Substitutions in a minibinder against a lipoyl-binding domain-containing protein from Bacteroidota

Target sequence: MKYDILVTEQGEYKTTFSRKYLIRKNYAPLNIKNVISAIPGTIIKLNIALKDEVAEGDVLLELDAMKMHNKILAPMSGIIKSIHVTEGVRVPKNFLMVEFE

Starting binder sequence: SSDEEILIMSLVQLNQRLAAKAGEKLSPKEIRKTIRKLEDLRDVVSNNLRLYEQNPDEPDADKFIKILKQALKDIDKNIKKFKAKLQ

All structures and outcomes here are predicted by computation, and none has been checked by experiment.

What does L51M, in the binder's second helix, do to the starting design?

Result: The substitution is predicted to leave binding about the same. Leucine only grazes target I39, while the longer, flexible methionine rests against it, and binder E4 adds packing on target K93. These contacts bring no clear advantage, so the starting design remains the incumbent, the best design so far.

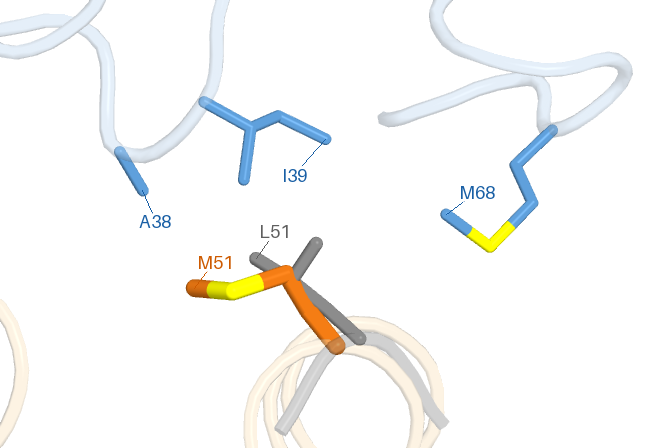
L51M near target A38, I39 and M68, with the old side chain gray, the new one orange and target residues blue. Throughout, dashed lines are the polar contacts of just the one model drawn; some don't hold up in repeat predictions, and the text doesn't count them.

How does the binder respond to R17L in its first helix?

Result: R17L is predicted to diminish binding sharply. Arginine lies against target E56, an acidic loop residue, but the leucine variant cannot be placed reliably on the target. A purely hydrophobic side chain may be a poor neighbor for that carboxylate. The incumbent stays.

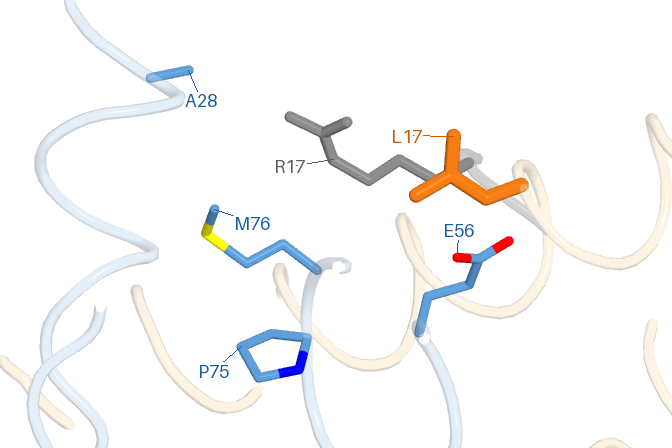
R17L with target A28, E56, P75 and M76.

What happens when E5D in the first helix accompanies K37Y in the second?

Result: Together they are predicted to diminish binding greatly, and both are dropped. Binder E5 has no lasting target contact, whereas K37 hydrogen-bonds to the backbone of target E56, packs against G57 and forms a salt bridge with D58. No dependable pose emerges for the variant. Uncharged tyrosine cannot make that salt bridge, which makes it the likelier cause, although this trial does not separate the two.

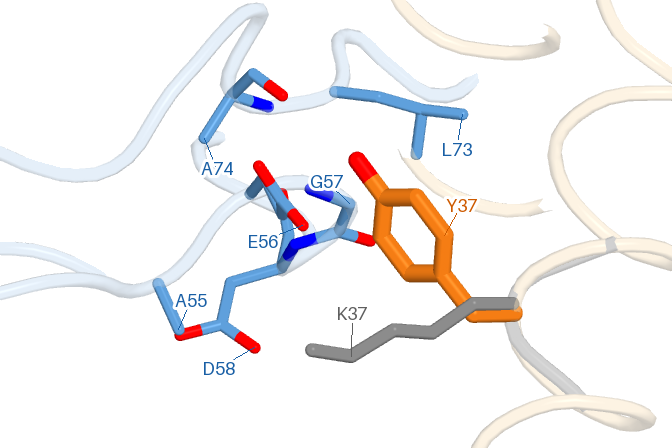
K37Y, with the variant laid onto the earlier design's pose, beside target A55, E56, G57, D58, L73 and A74.

What follows from D40S and L51W, both in the second helix?

Result: This pair is predicted to diminish binding severely. Binder D40 packs against target K71 and L73 and pairs its charge with K71; serine retains only the L73 contact. The large tryptophan reaches target I39, P40, M66 and K93, while binder E4 gains packing on K93 and N94 and a hydrogen bond to N94. The lost salt bridge may outweigh these additions, or the bulky ring may carry its own cost. Neither substitution is kept.

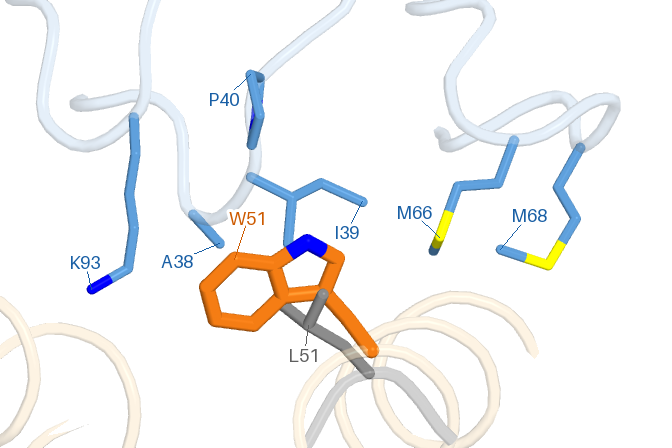
L51W with target A38, I39, P40, M66, M68 and K93.

How does E5D fare with E58N, in a binder loop?

Result: Predicted binding hardly changes, and the incumbent holds. Neither position contacts the target consistently before or after, though the pose moves and binder N47 loses its hydrogen bond to the backbone of target H69. That E5D is tolerated here strengthens the suspicion against K37Y.

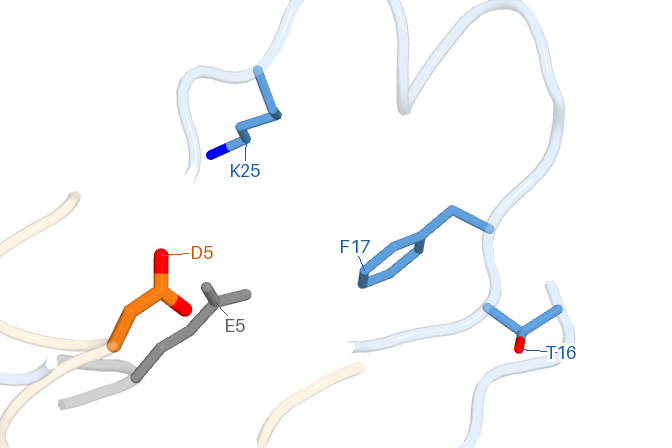
E5D, shown with target T16, F17 and K25.

What is the effect of Q13I in the first helix?

Result: It is predicted neither to boost nor to diminish binding appreciably. Glutamine brushes target L30 and I32; in a shifted pose, isoleucine instead packs against the aromatic Y27, and binder E4 adds packing on target K93. The hydrophobic contact offers no evident gain, so Q13 stays.

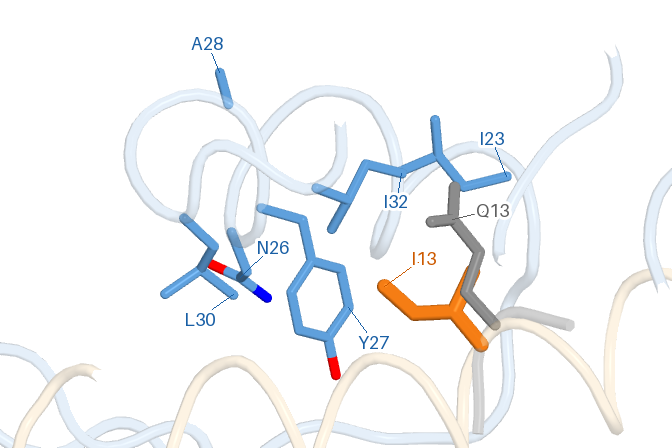
Q13I with target I23, N26, Y27, A28, L30 and I32.

What about K63R and D74E in the third helix?

Result: Binding is predicted to stay much as it was. Both substitutions preserve charge, and neither the old nor the new side chains engage the target steadily. The incumbent is unchanged.

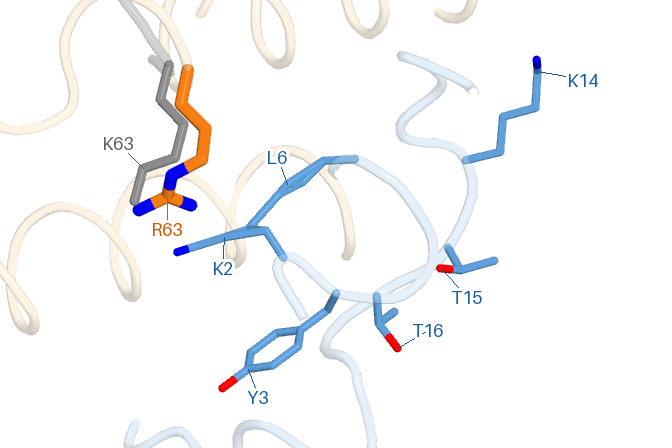
K63R, shown with target K2, Y3, L6, K14, T15 and T16.

What happens when R17L is combined with I67F in the third helix?

Result: The combination is predicted to diminish binding heavily and is discarded. Binder I67 has no regular target contact, arginine's packing on target E56 is given up, and the variant's position on the target is uncertain. R17L alone behaves the same way, so little can be inferred about phenylalanine.

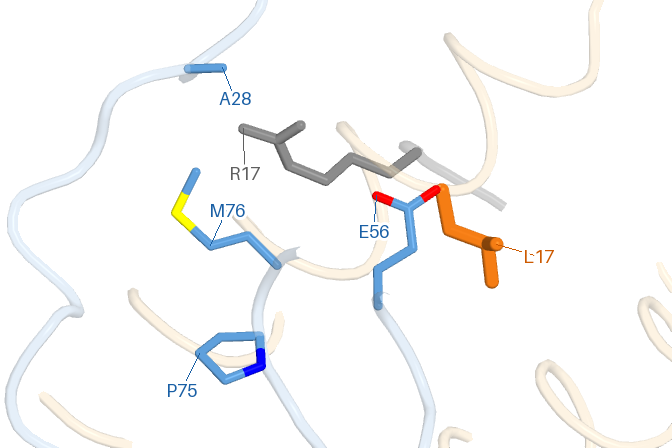
R17L, with the variant laid onto the earlier design's pose, beside target A28, E56, P75 and M76.

What does I67V do by itself?

Result: It leaves predicted binding essentially level. The smaller valine, like isoleucine, makes no sustained target contact. The pose adjusts and binder N47 gains a hydrogen bond to target N70, but the starting design remains the incumbent.

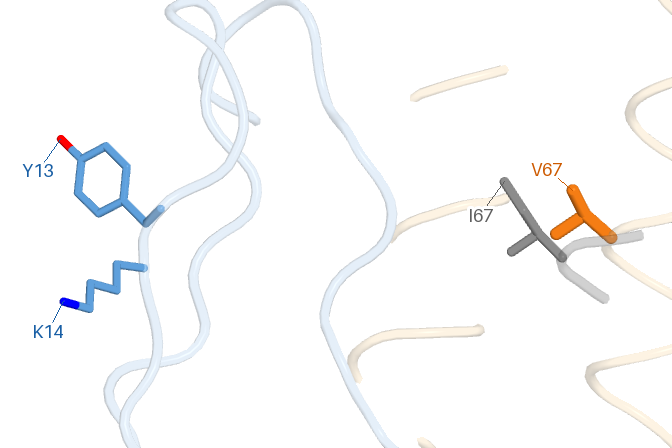
I67V, shown with target Y13 and K14.

How does D40S fare on its own?

Result: Alone, D40S is predicted to diminish binding sharply, and aspartate is retained. Serine is too short and lacks the charge to reproduce the salt bridge with target K71, and no trustworthy pose is found. This substitution could therefore account for the earlier loss with L51W, leaving tryptophan's own effect unresolved.

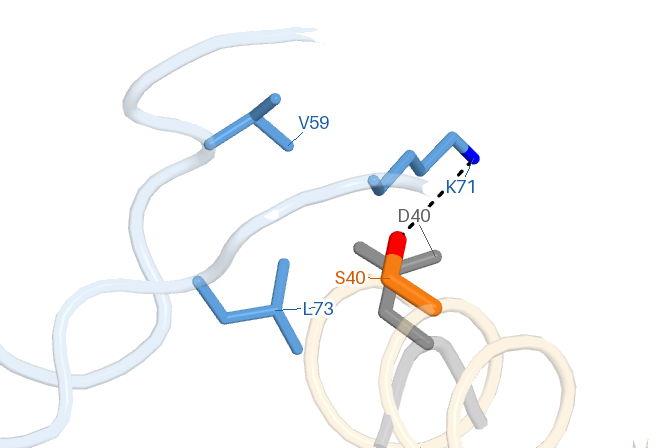
D40S with target V59, K71 and L73.

What comes of D3N and L7Y, near the start of the first helix?

Result: The pair is predicted to boost binding, and this variant becomes the incumbent. Binder D3 only skims target I36, whereas the neutral asparagine packs against I36 and N94. Tyrosine keeps leucine's contact with target A38, and in the shifted pose binder E4 adds packing on target K93. Removing a charge beside hydrophobic I36 may help, as may a broad ring against small A38, but the credit cannot be divided.

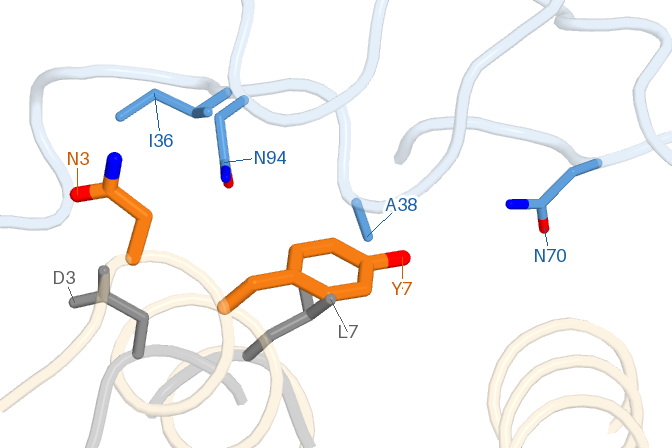
D3N and L7Y with target I36, A38, N70 and N94.

How does this incumbent respond to A19Q in the first helix together with D40Q?

Result: These substitutions are predicted to diminish binding, so neither is carried forward. Binder position 19 has no steady contact with either side chain. At position 40, glutamine only grazes target V59, K71 and L73 as the pose moves, and the salt bridge disappears. A19Q is not tested separately, but the losses with both serine and glutamine suggest that K71 needs an acidic partner.

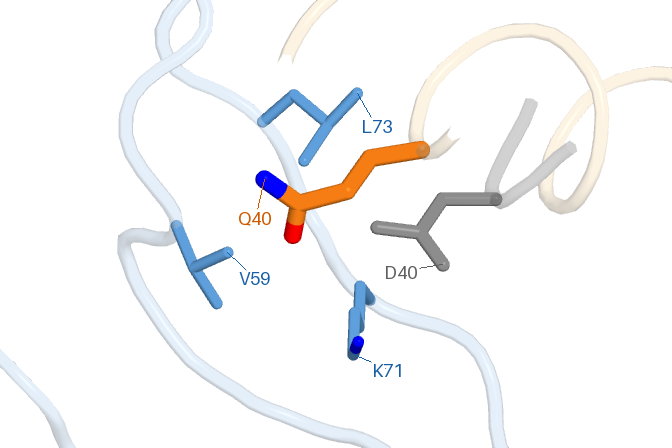
D40Q with target V59, K71 and L73.

What do N3Y and K37R do together?

Result: They are predicted to diminish binding, and the incumbent stands. Tyrosine packs on target I36 and N94, as asparagine does. Arginine preserves the G57 contact and the D58 salt bridge but loses the hydrogen bond to the E56 backbone. The pose also shifts, and binder M9 loses its packing on target L30. Lysine's compact tip may fit this loop better, though N3Y could contribute to the loss.

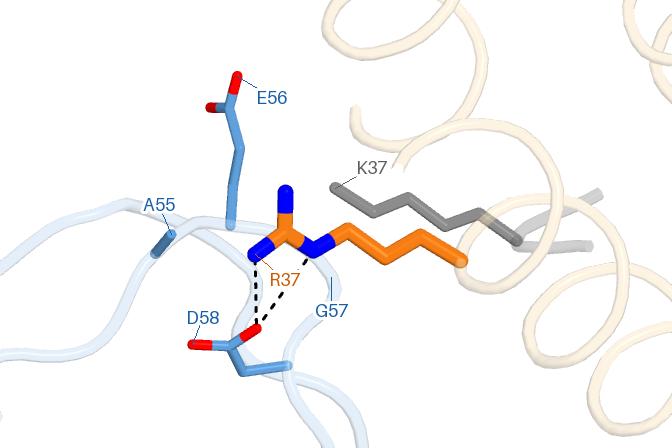
K37R with target A55, E56, G57 and D58.

What happens with E4D in the first helix?

Result: E4D is predicted to boost binding and joins D3N and L7Y in a new incumbent. Glutamate both packs against target K93 and forms a salt bridge with it; aspartate keeps just the salt bridge, in a shifted pose. The contacts alone do not explain the gain, though a shorter side chain may give up less freedom when it pairs with lysine.

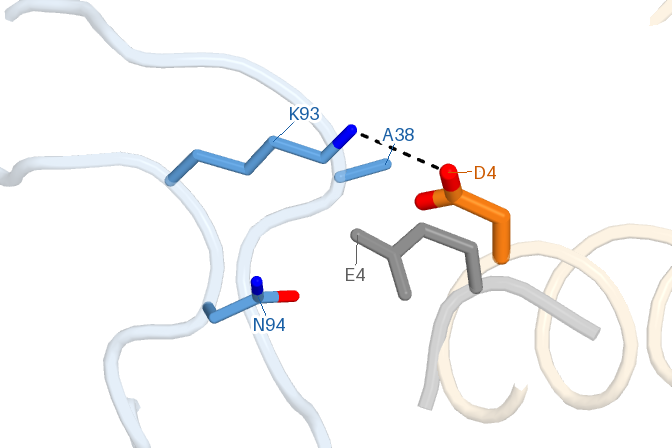
E4D with target A38, K93 and N94.

How does L14V, midway along the first helix, compare?

Result: The substitution is predicted to diminish binding, so leucine stays. Binder L14 spans target E56, G57 and L73, while the shorter valine packs only on P75. Binder D40 also loses its contact with L73, although L51 gains one with target I39. Valine probably lacks the reach to fill this patch, and its branching near the backbone is less suited to a helix.

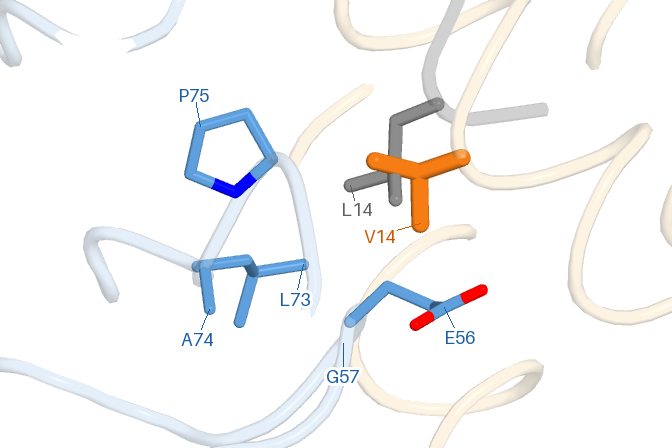
L14V with target E56, G57, L73, A74 and P75.

What does reversing a charge with R17E do?

Result: Binding is predicted to remain about the same, and the incumbent is kept. Glutamate makes only glancing contact with target E56 and P75. The pose changes, letting binder Q13 pack on target P29 and hydrogen-bond to the L30 backbone, which may compensate. Positive charge thus seems dispensable at position 17. Leucine's poor showing may reflect lost polarity, although it was tried in the starting design.

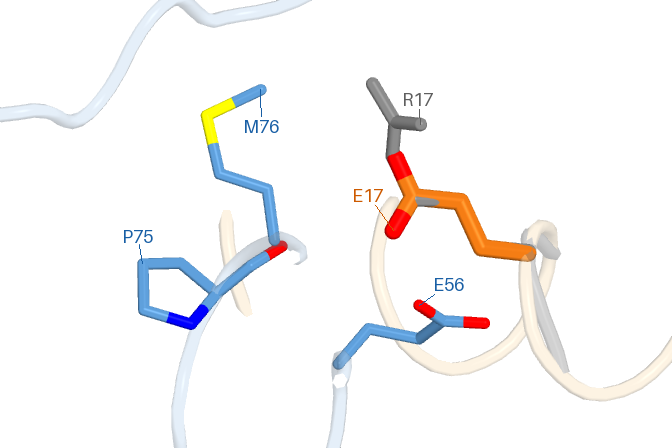
R17E, with the old binder laid onto the new pose, beside target E56, P75 and M76.

The best design overall carries D3N, E4D and L7Y. It is predicted to bind far better than the starting design, and its interface is modelled with confidence.

Final binder sequence: SSNDEIYIMSLVQLNQRLAAKAGEKLSPKEIRKTIRKLEDLRDVVSNNLRLYEQNPDEPDADKFIKILKQALKDIDKNIKKFKAKLQ

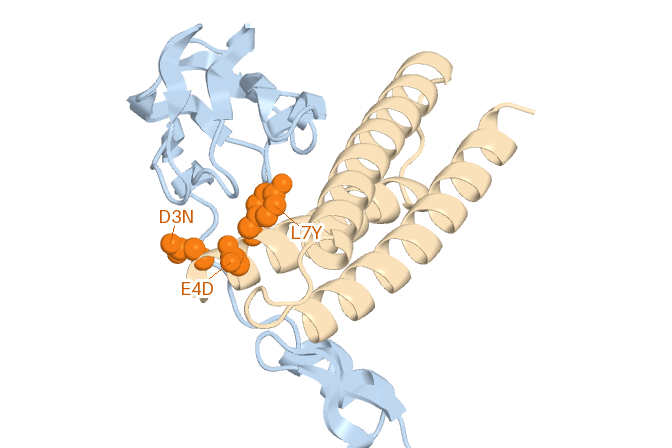
The whole final complex, with the target pale blue, the binder pale orange and side chains that differ from the start as orange spheres.

What does this target want from a binder?

The predictions favor a hydrophobic center bordered by well-matched charges. Binder L14, L41 and V44 gather on target L73, with leucine preferred to valine at position 14. Around them, acidic D40 pairs with target K71, K21 pairs with target E56, and K37 engages both target D58 and the E56 backbone. Binder position 17 appears to accept either charge.

Near the start of the first helix, the predictions favor a short acid at position 4 for target K93, along with the combination of N3, which hydrogen-bonds to target N94 in the final model, and Y7 against target A38. Binder M9, Q16, N47 and L51 add packing on target L30, Y27, M68 and M66, respectively.

The predictions argue against neutralizing binder D40, shortening L14 or placing leucine at position 17 and, less certainly, against replacing K37. The third-helix substitutions offer no predicted gain, and an extra contact does not by itself signal stronger predicted binding.